Researcher: The target is a cytochrome c domain-containing protein from Campylobacterales: MRTFYATVALTLLTASSMLNAATYKGQKIYIETCKECHGGGQALAASKKQRIWAKMMDNQGEKLAQIHLNSKKADASWPYFNSKTYTKNAKHLEDFLVEYAADSGNVPACN

The starting nanobody, numbered sequentially along its chain, is: EVQLVESGGGVVQPGGSLRLSCVASRIISSINPMAWYRQTPGNQRDWLATINGKGNTRYADSVKGRFTVSRDNAKNTVYLQMNSLRPEDTALYYCRDFLYGYWGQGTLVTVSS

Here is the predicted structure of the unmutated complex.
């Protein structure tokens, strides 16, 4: 006895919309604060795996701040990394980086 | 656990000077950046100055030329030399480490005429 099942994949549309909105905020932050020095954000994000980005952004982005503050070449970034604005926005930046990480399955815009 | 203890606050007249100290209990890594902030009642903490393990520094515009941050790694201590103090410099002053993200308890500076 053979029965054909119609599978309705209806649930993914709303999830995709929410993920795009969360990623958009982090990408906007990247463009405003990081792109001048680092260039395209999706390409930079693709340079590391999700776990590595999560580790670098741990403790509200404190590790990333430490890396920049230990670099004289990055001294123009120091007011930002010392600011409440960075700490407040660190999670949004992490969401963007993780979304386009090397093992995320997403391809940078230039591919 | 890292403990940060600020000291050296007090009452000073406008135009005066104070030197703040921040003693760290165990993090005196020569690579750990340290920073000074201040807070007035009802406001967020404002960044003032950062010094990294190599001695490189950067200052907020509001204090540049008047404040100097320095460190003595042998003593696990970071300093803030404050010159030409103004009434608007009255605040609770904090130090911060970037390895663990801890803050000290603060030391009060009052600049009054």
């Amino acid at each position: 006895m053979r029965t054909f099942y119609a599978t309705v994949a209806l649930t993914l549309l709303t999830a995709s919309s929410m993920l795009n909105a969360a990623t958009y905020k982090g990408q906007k932050i990247y463009i405003e604060t990081c792109k001048e020095c680092h260039g395209g954000g999706q390409a930079l994000a693709a340079s590391k795996k999700q776990r590595i980005w999560a580790k670098m952004m741990d403790n509200q982005g404190e590790k990333l701040a430490q890396i920049h503050l230990n670099s004289k070449k990055a001294d123009a970034s120091w007011p930002y990394f010392n600011s409440k604005t960075y700490t407040k926005n660190a999670k949004h930046l992490e969401d963007f980086l993780v979304e386009y990480a090397a093992d995320s399955g997403n391809v940078p815009a230039c591919n | 656990e890292v403990q940060l203890v600020e000291s050296g606050g007090g009452v000073v007249q406008p135009g005066g000077s104070l030197r703040l100290s921040c003693v760290a209990s165990r993090i005196i890594s020569s690579i750990n950046p340290m920073a000074w902030y201040r807070q007035t009642p009802g406001n967020q903490r404002d960044w003032l100055a950062t010094i990294n393990g190599k001695g490189n520094t950067r200052y907020a515009d509001s204090v540049k030329g008047r404040f100097t941050v320095s460190r003595d790694n042998a003593k696990n201590t970071v300093y803030l030399q404050m010159n030409s103090l103004r009434p608007e410099d009255t605040a609770l002053y904090y130090c911060r480490d970037f390895l663990y993200g801890y803050w000290g308890q603060g030391t009060l500076v009052t600049v009054s005429s």

Modeller: All structures and binding effects here come from computation, not measurement.

Researcher: The first design changes F to P at position 98 and L to I at 99, in the binder's CDR3. F98 rests against target A65 and L69, while L99 grazes Q66. Does this weaken the interaction?

Modeller: Yes, the predicted interaction is far weaker, so we keep the starting template. No reliable pose emerges. Proline may distort the loop, but the two effects can't be separated.

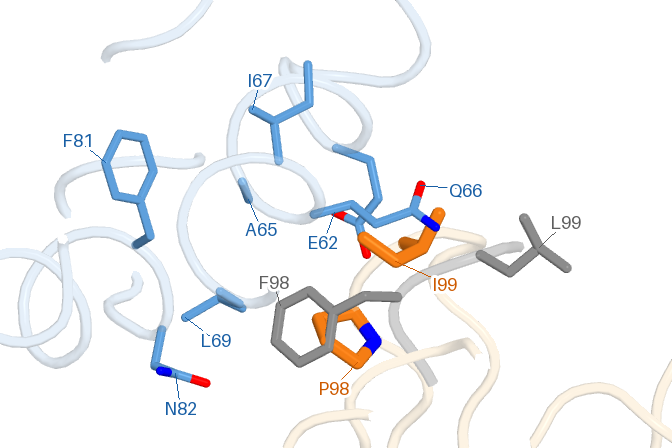
F to P at 98 and L to I at 99, overlaid on the template's pose near target A65, Q66 and L69, with old side chains gray, new ones orange and target residues blue. Here and below, any dashes link polar atoms that lie close in one sampled model; only those that persist from model to model count as bonds in the text.

Researcher: Take N to D at 56 in CDR2, which touches target K72, with L to P at 99, beside target Q66. Is the association less stable?

Modeller: No, it is predicted to be more stable, and this becomes the template. D56 touches target K72 and W78. P99 meets target E62 and Q66 and makes a backbone hydrogen bond to N59, while binder N32 gains a bond to Q66. Charge attraction and a stiffer CDR3 could each contribute.

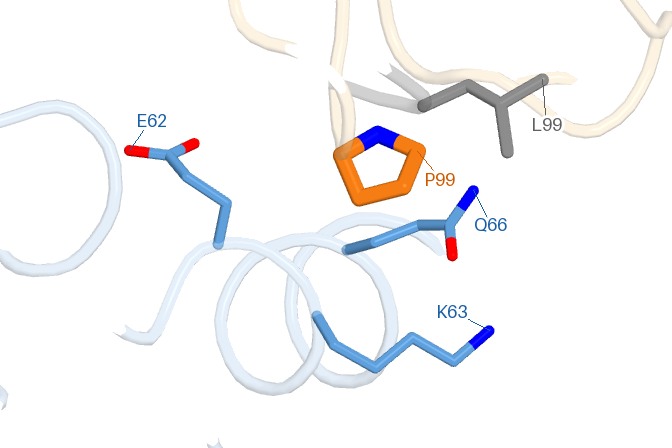
L to P at 99, beside target E62, K63 and Q66.

Researcher: Would you keep or drop F to M at 98 with Y to W at 100? F98 currently contacts target A65, Q66, L69 and N82; Y100 skims N59.

Modeller: Drop it; predicted binding suffers. W100 reaches target E62, A65 and T87, but M98 retains only Q66, and binder N32 and W47 lose hydrogen bonds. Those losses may outweigh the tryptophan's added packing.

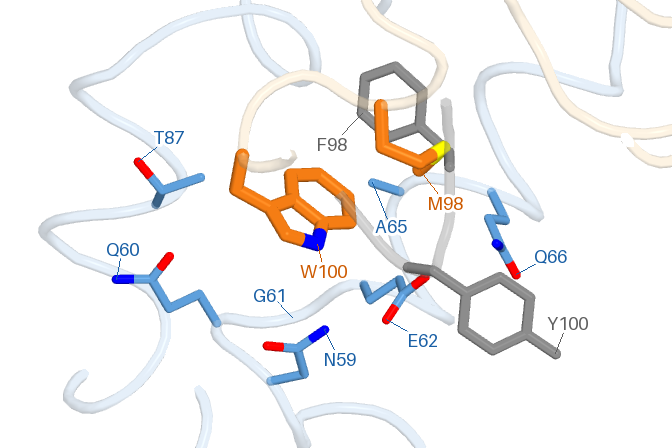
F to M at 98 and Y to W at 100, near target E62, A65, Q66 and T87.

Researcher: Suppose we introduce N to E at 32, P to A at 33, R to A at 58 and P to L at 99. On the target, N32 bonds to Q66, P33 covers Q66, L69 and N70, R58 salt-bridges D75 and lies along W78 and P79, and P99 meets N59, E62 and Q66. Should we expect improvement?

Modeller: No, expect a steep decline, with no dependable pose. Disturbing contacts in all three loops probably removes too much support, though no single mutation can be blamed.

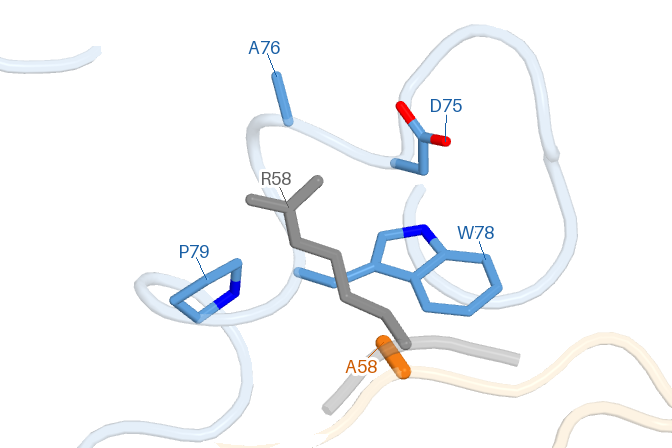
R to A at 58, near target D75, W78 and P79.

Researcher: Next come I to N at 31, T to F at 57, R to K at 58 and D to S at 97. I31's backbone bonds to target N70, T57 brushes K72 and W78, R58 pairs with D75, and D97 has no steady partner. Do these weaken the interaction?

Modeller: No, the modelled interaction tightens, giving a new template. N31's backbone bonds to both target Q66 and N70. K58 stays against target D75, W78 and P79 without the salt bridge, while F57 and S97 contact little or nothing. Binder N32, K58 and P99 lose hydrogen bonds, so the contacts don't readily explain the gain.

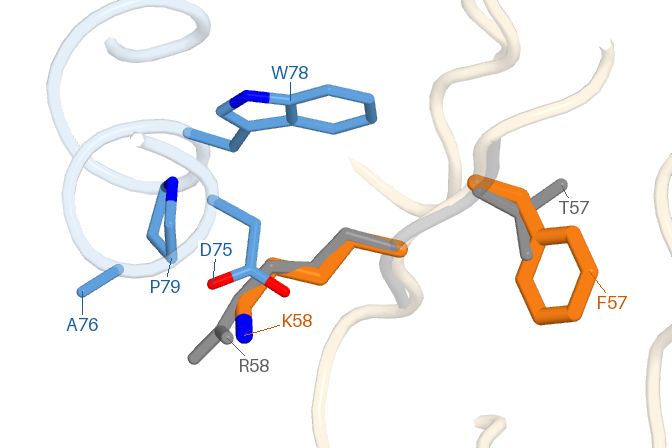
R to K at 58 and T to F at 57, with target D75, W78 and P79.

Researcher: Does A to S at 35 with F to W at 98 destabilize the association? A35 hardly reaches target N82, and F98 sits on A65 and L69.

Modeller: No, computed stability is about the same, and the template stays. S35 hydrogen-bonds to target N82, and W98 spreads across E62, Q66, L69 and N82. The new contacts may only repay the cost of displacing water from polar groups.

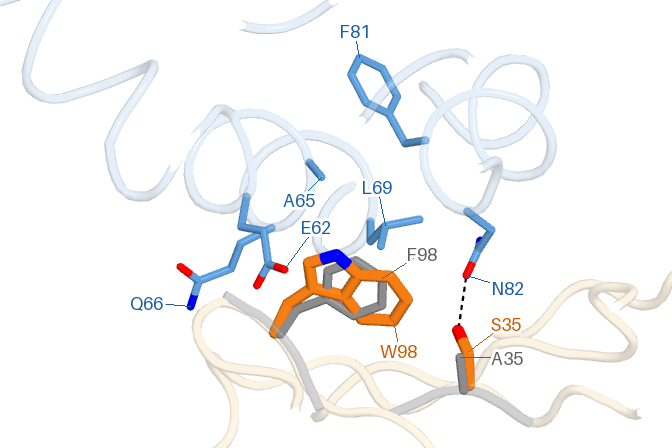
F to W at 98 and A to S at 35, near target E62, Q66, L69 and N82.

Researcher: Would you keep F to L at 57 with G to Y at 101? F57 only brushes target K72 and W78, as G101 does E62.

Modeller: Either way; predicted binding doesn't shift, so the template stands. L57 remains marginal, while Y101 lies against target Q60, E62 and T87. There is apparently room for a ring at 101, without a clear benefit.

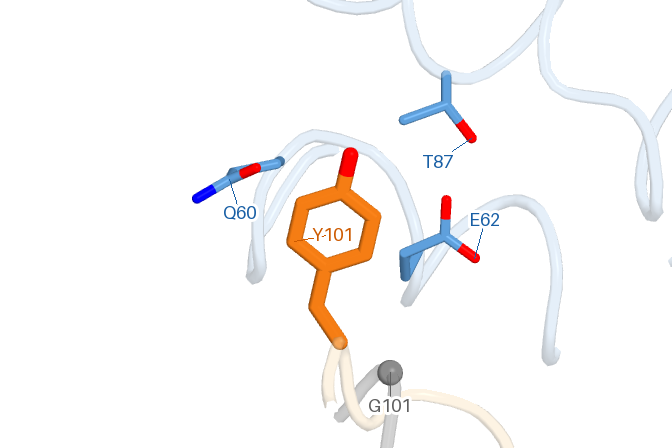
G to Y at 101, beside target Q60, E62 and T87.

Researcher: Binder R96 forms a salt bridge with target E62, and Y100 leans on target N59. Should R to T at 96 with Y to F at 100 improve things?

Modeller: No, expect a large decline. T96 has no steady target contact, F100 only grazes target N59 and E62, and binder W47 loses its bond to N82. Losing the charge pair is a plausible cause, though this design alone can't establish that.

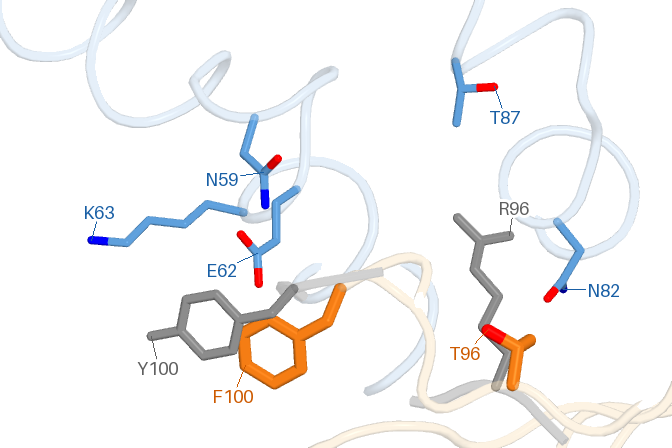
Y to F at 100 and R to T at 96, near target N59 and E62.

Researcher: Consider N to I at 52, K to H at 54, P to Y at 99 and Y to Q at 100. N52 and K54 bond to the target backbone at L69 and N70 respectively. P99 touches target E62, K63 and Q66, and Y100 touches N59. Is the interaction weakened?

Modeller: Yes, severely in the prediction, and the binder can't be placed reliably. Isoleucine's side chain cannot replace asparagine's hydrogen bond, and tyrosine at 99 may reshape CDR3, but any of the four could contribute.

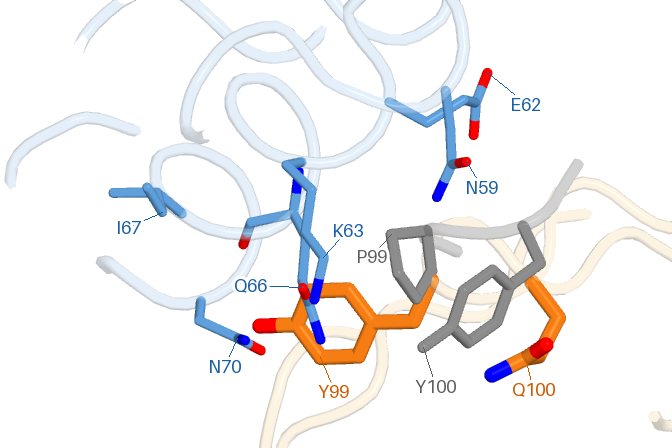
P to Y at 99 and Y to Q at 100, overlaid on the template's pose near target N59, E62, K63 and Q66.

Researcher: Does S to L at 30 with Y to F at 100 make the association less stable? S30 skims target N70, and Y100 rests on N59.

Modeller: No, predicted stability hardly moves, and the template is unchanged. L30 still skims target N70, and F100 grazes N59 and E62. Since phenylalanine is tolerated here, its earlier pairing with R to T at 96 probably suffered from losing the arginine.

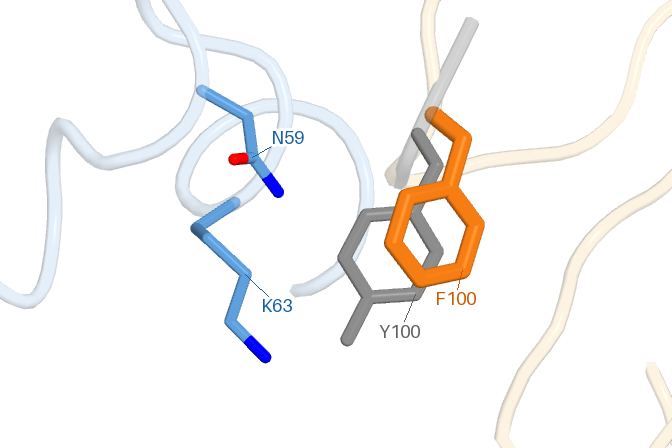
Y to F at 100, beside target N59 and K63.

Researcher: Would you keep two reversions, D to N at 56 and K to R at 58? D56 contacts target K72, while K58 lies along D75, W78 and P79.

Modeller: Either way; modelled binding is similar, so D56 and K58 stay. N56 still touches target K72, and R58 adds a bond to D75's backbone. Both long, basic side chains seem to suit position 58, unless the two mutations offset each other.

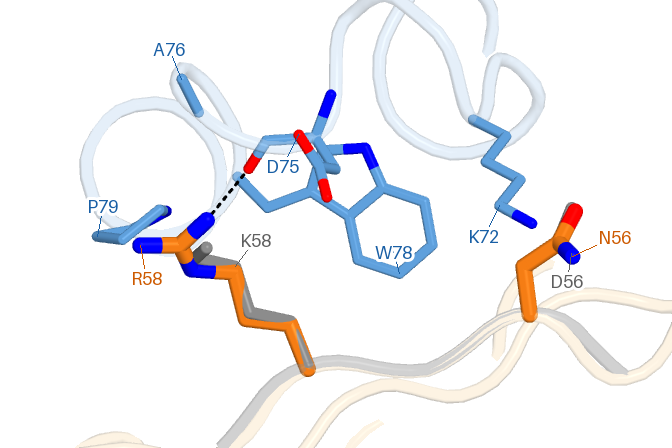
K to R at 58 and D to N at 56, near target K72, D75, W78 and P79.

Researcher: If we introduce F to M at 98 and Y to W at 100 on the current template, should we expect improvement? Here F98 contacts target A65 and L69, and Y100 contacts N59.

Modeller: Yes, improvement is expected, and this becomes the template. M98 fits against target E62, A65 and Q66. W100 covers target E62, A65, Y86 and T87, with backbone hydrogen bonds to N59 and E62. This same pair hurt before the mutations at 31, 57, 58 and 97, which may let CDR3 settle differently.

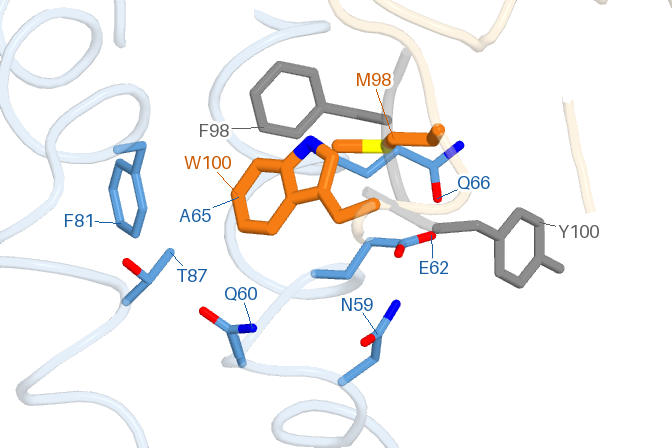
Y to W at 100 and F to M at 98, near target N59, E62, A65, Q66 and T87.

Researcher: Does N to D at 52 with K to R at 54 weaken the interaction? The old residues bond to the target backbone at L69 and N70.

Modeller: Yes, it is predicted to weaken greatly, leaving no trustworthy pose. Aspartate's charged side chain cannot donate a hydrogen bond to a backbone carbonyl, which may explain this, although the bulkier arginine could also interfere.

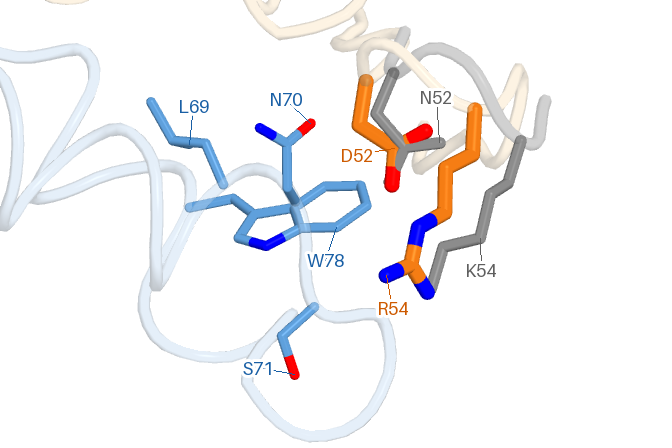
N to D at 52 and K to R at 54, near target L69, N70 and W78.

Researcher: What about N to V at 52 with K to G at 58? N52 holds target L69 and N70, and K58 covers D75, W78 and P79. Is the association less stable?

Modeller: Yes, far less stable as modelled, again without a reliable pose. Valine lacks the amide and glycine removes the side-chain packing, so CDR2 probably loses two supports together.

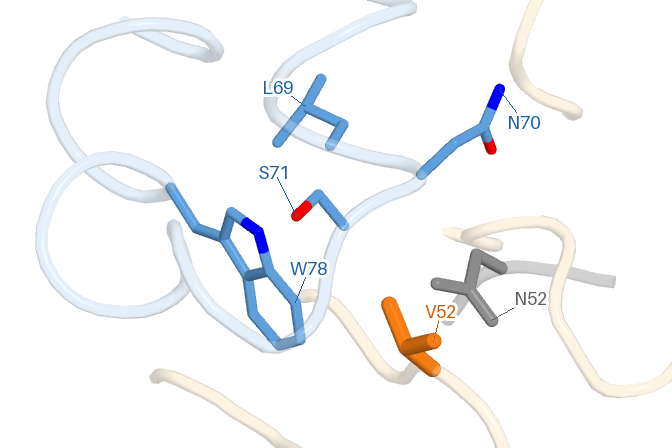
N to V at 52, beside target L69, N70 and W78.

Researcher: Would you keep S to D at 30 with D to S at 56? S30 lightly touches target N70, and D56 meets K72 and W78.

Modeller: Either way; computed binding holds level, and we retain the template. D30 stays peripheral, S56 keeps only target K72, and binder K54 loses its bond to N70. Neither that bond nor a negative charge at 56 appears essential.

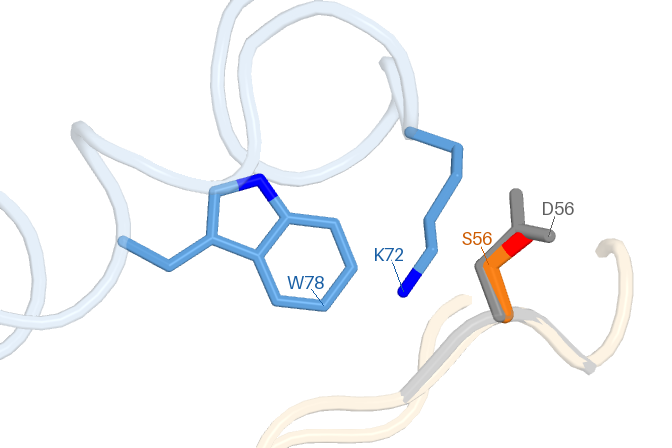
D to S at 56, beside target K72 and W78.

Researcher: Should we expect a gain from G to A at 53 with M to Q at 98? G53 grazes target N70, while M98 sits against E62, A65 and Q66.

Modeller: No, expect a large decline. Q98 shifts to target L69 and bonds to N82, while binder K54 and W100 lose their bonds to N70 and N59. Glutamine may be too polar for methionine's place, or alanine may strain the CDR2 turn.

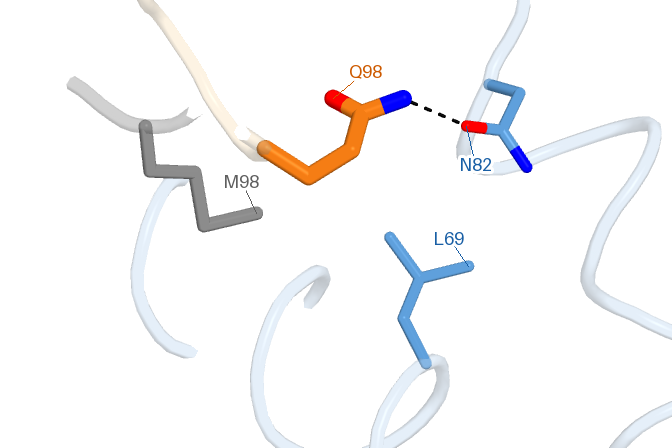
M to Q at 98, with the template overlaid on the new pose near target L69 and N82.

Researcher: Which design is best overall?

Modeller: The template carrying N31, D56, F57, K58, S97, M98, P99 and W100. It has a confidently modelled interface and is predicted to bind far better than the start: EVQLVESGGGVVQPGGSLRLSCVASRIISSNNPMAWYRQTPGNQRDWLATINGKGDFKYADSVKGRFTVSRDNAKNTVYLQMNSLRPEDTALYYCRSMPWGYWGQGTLVTVSS

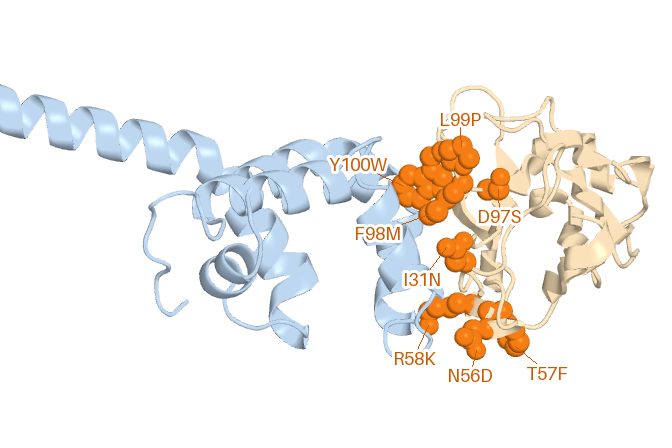
The whole final complex, with the target pale blue, the binder pale orange and side chains that differ from the start as orange spheres.

Researcher: What does this target want from a binder?

Modeller: In CDR2, the predictions favor asparagine at 52, bonding to target L69's backbone, and lysine or arginine at 58, along target D75, W78 and P79. Binder Y37, W47 and T50 surround target N82, though their importance is untested, and the binder's backbone at 31 bonds to target Q66 and N70.

In CDR3, they favor a hydrophobic residue at 98 against the target helix, proline at 99, and tryptophan at 100 reaching target Y86 and T87. These gains come from combinations, and the M98 and W100 pair helps only in the later template. Arginine at 96 seems worth retaining, although its salt bridge isn't among the final contacts.

Binder positions 30, 56 and 57 tolerate some variety. The predictions argue against replacing N52, stripping the side chain at 58, or putting proline or glutamine at 98, though each warning comes from designs with several mutations.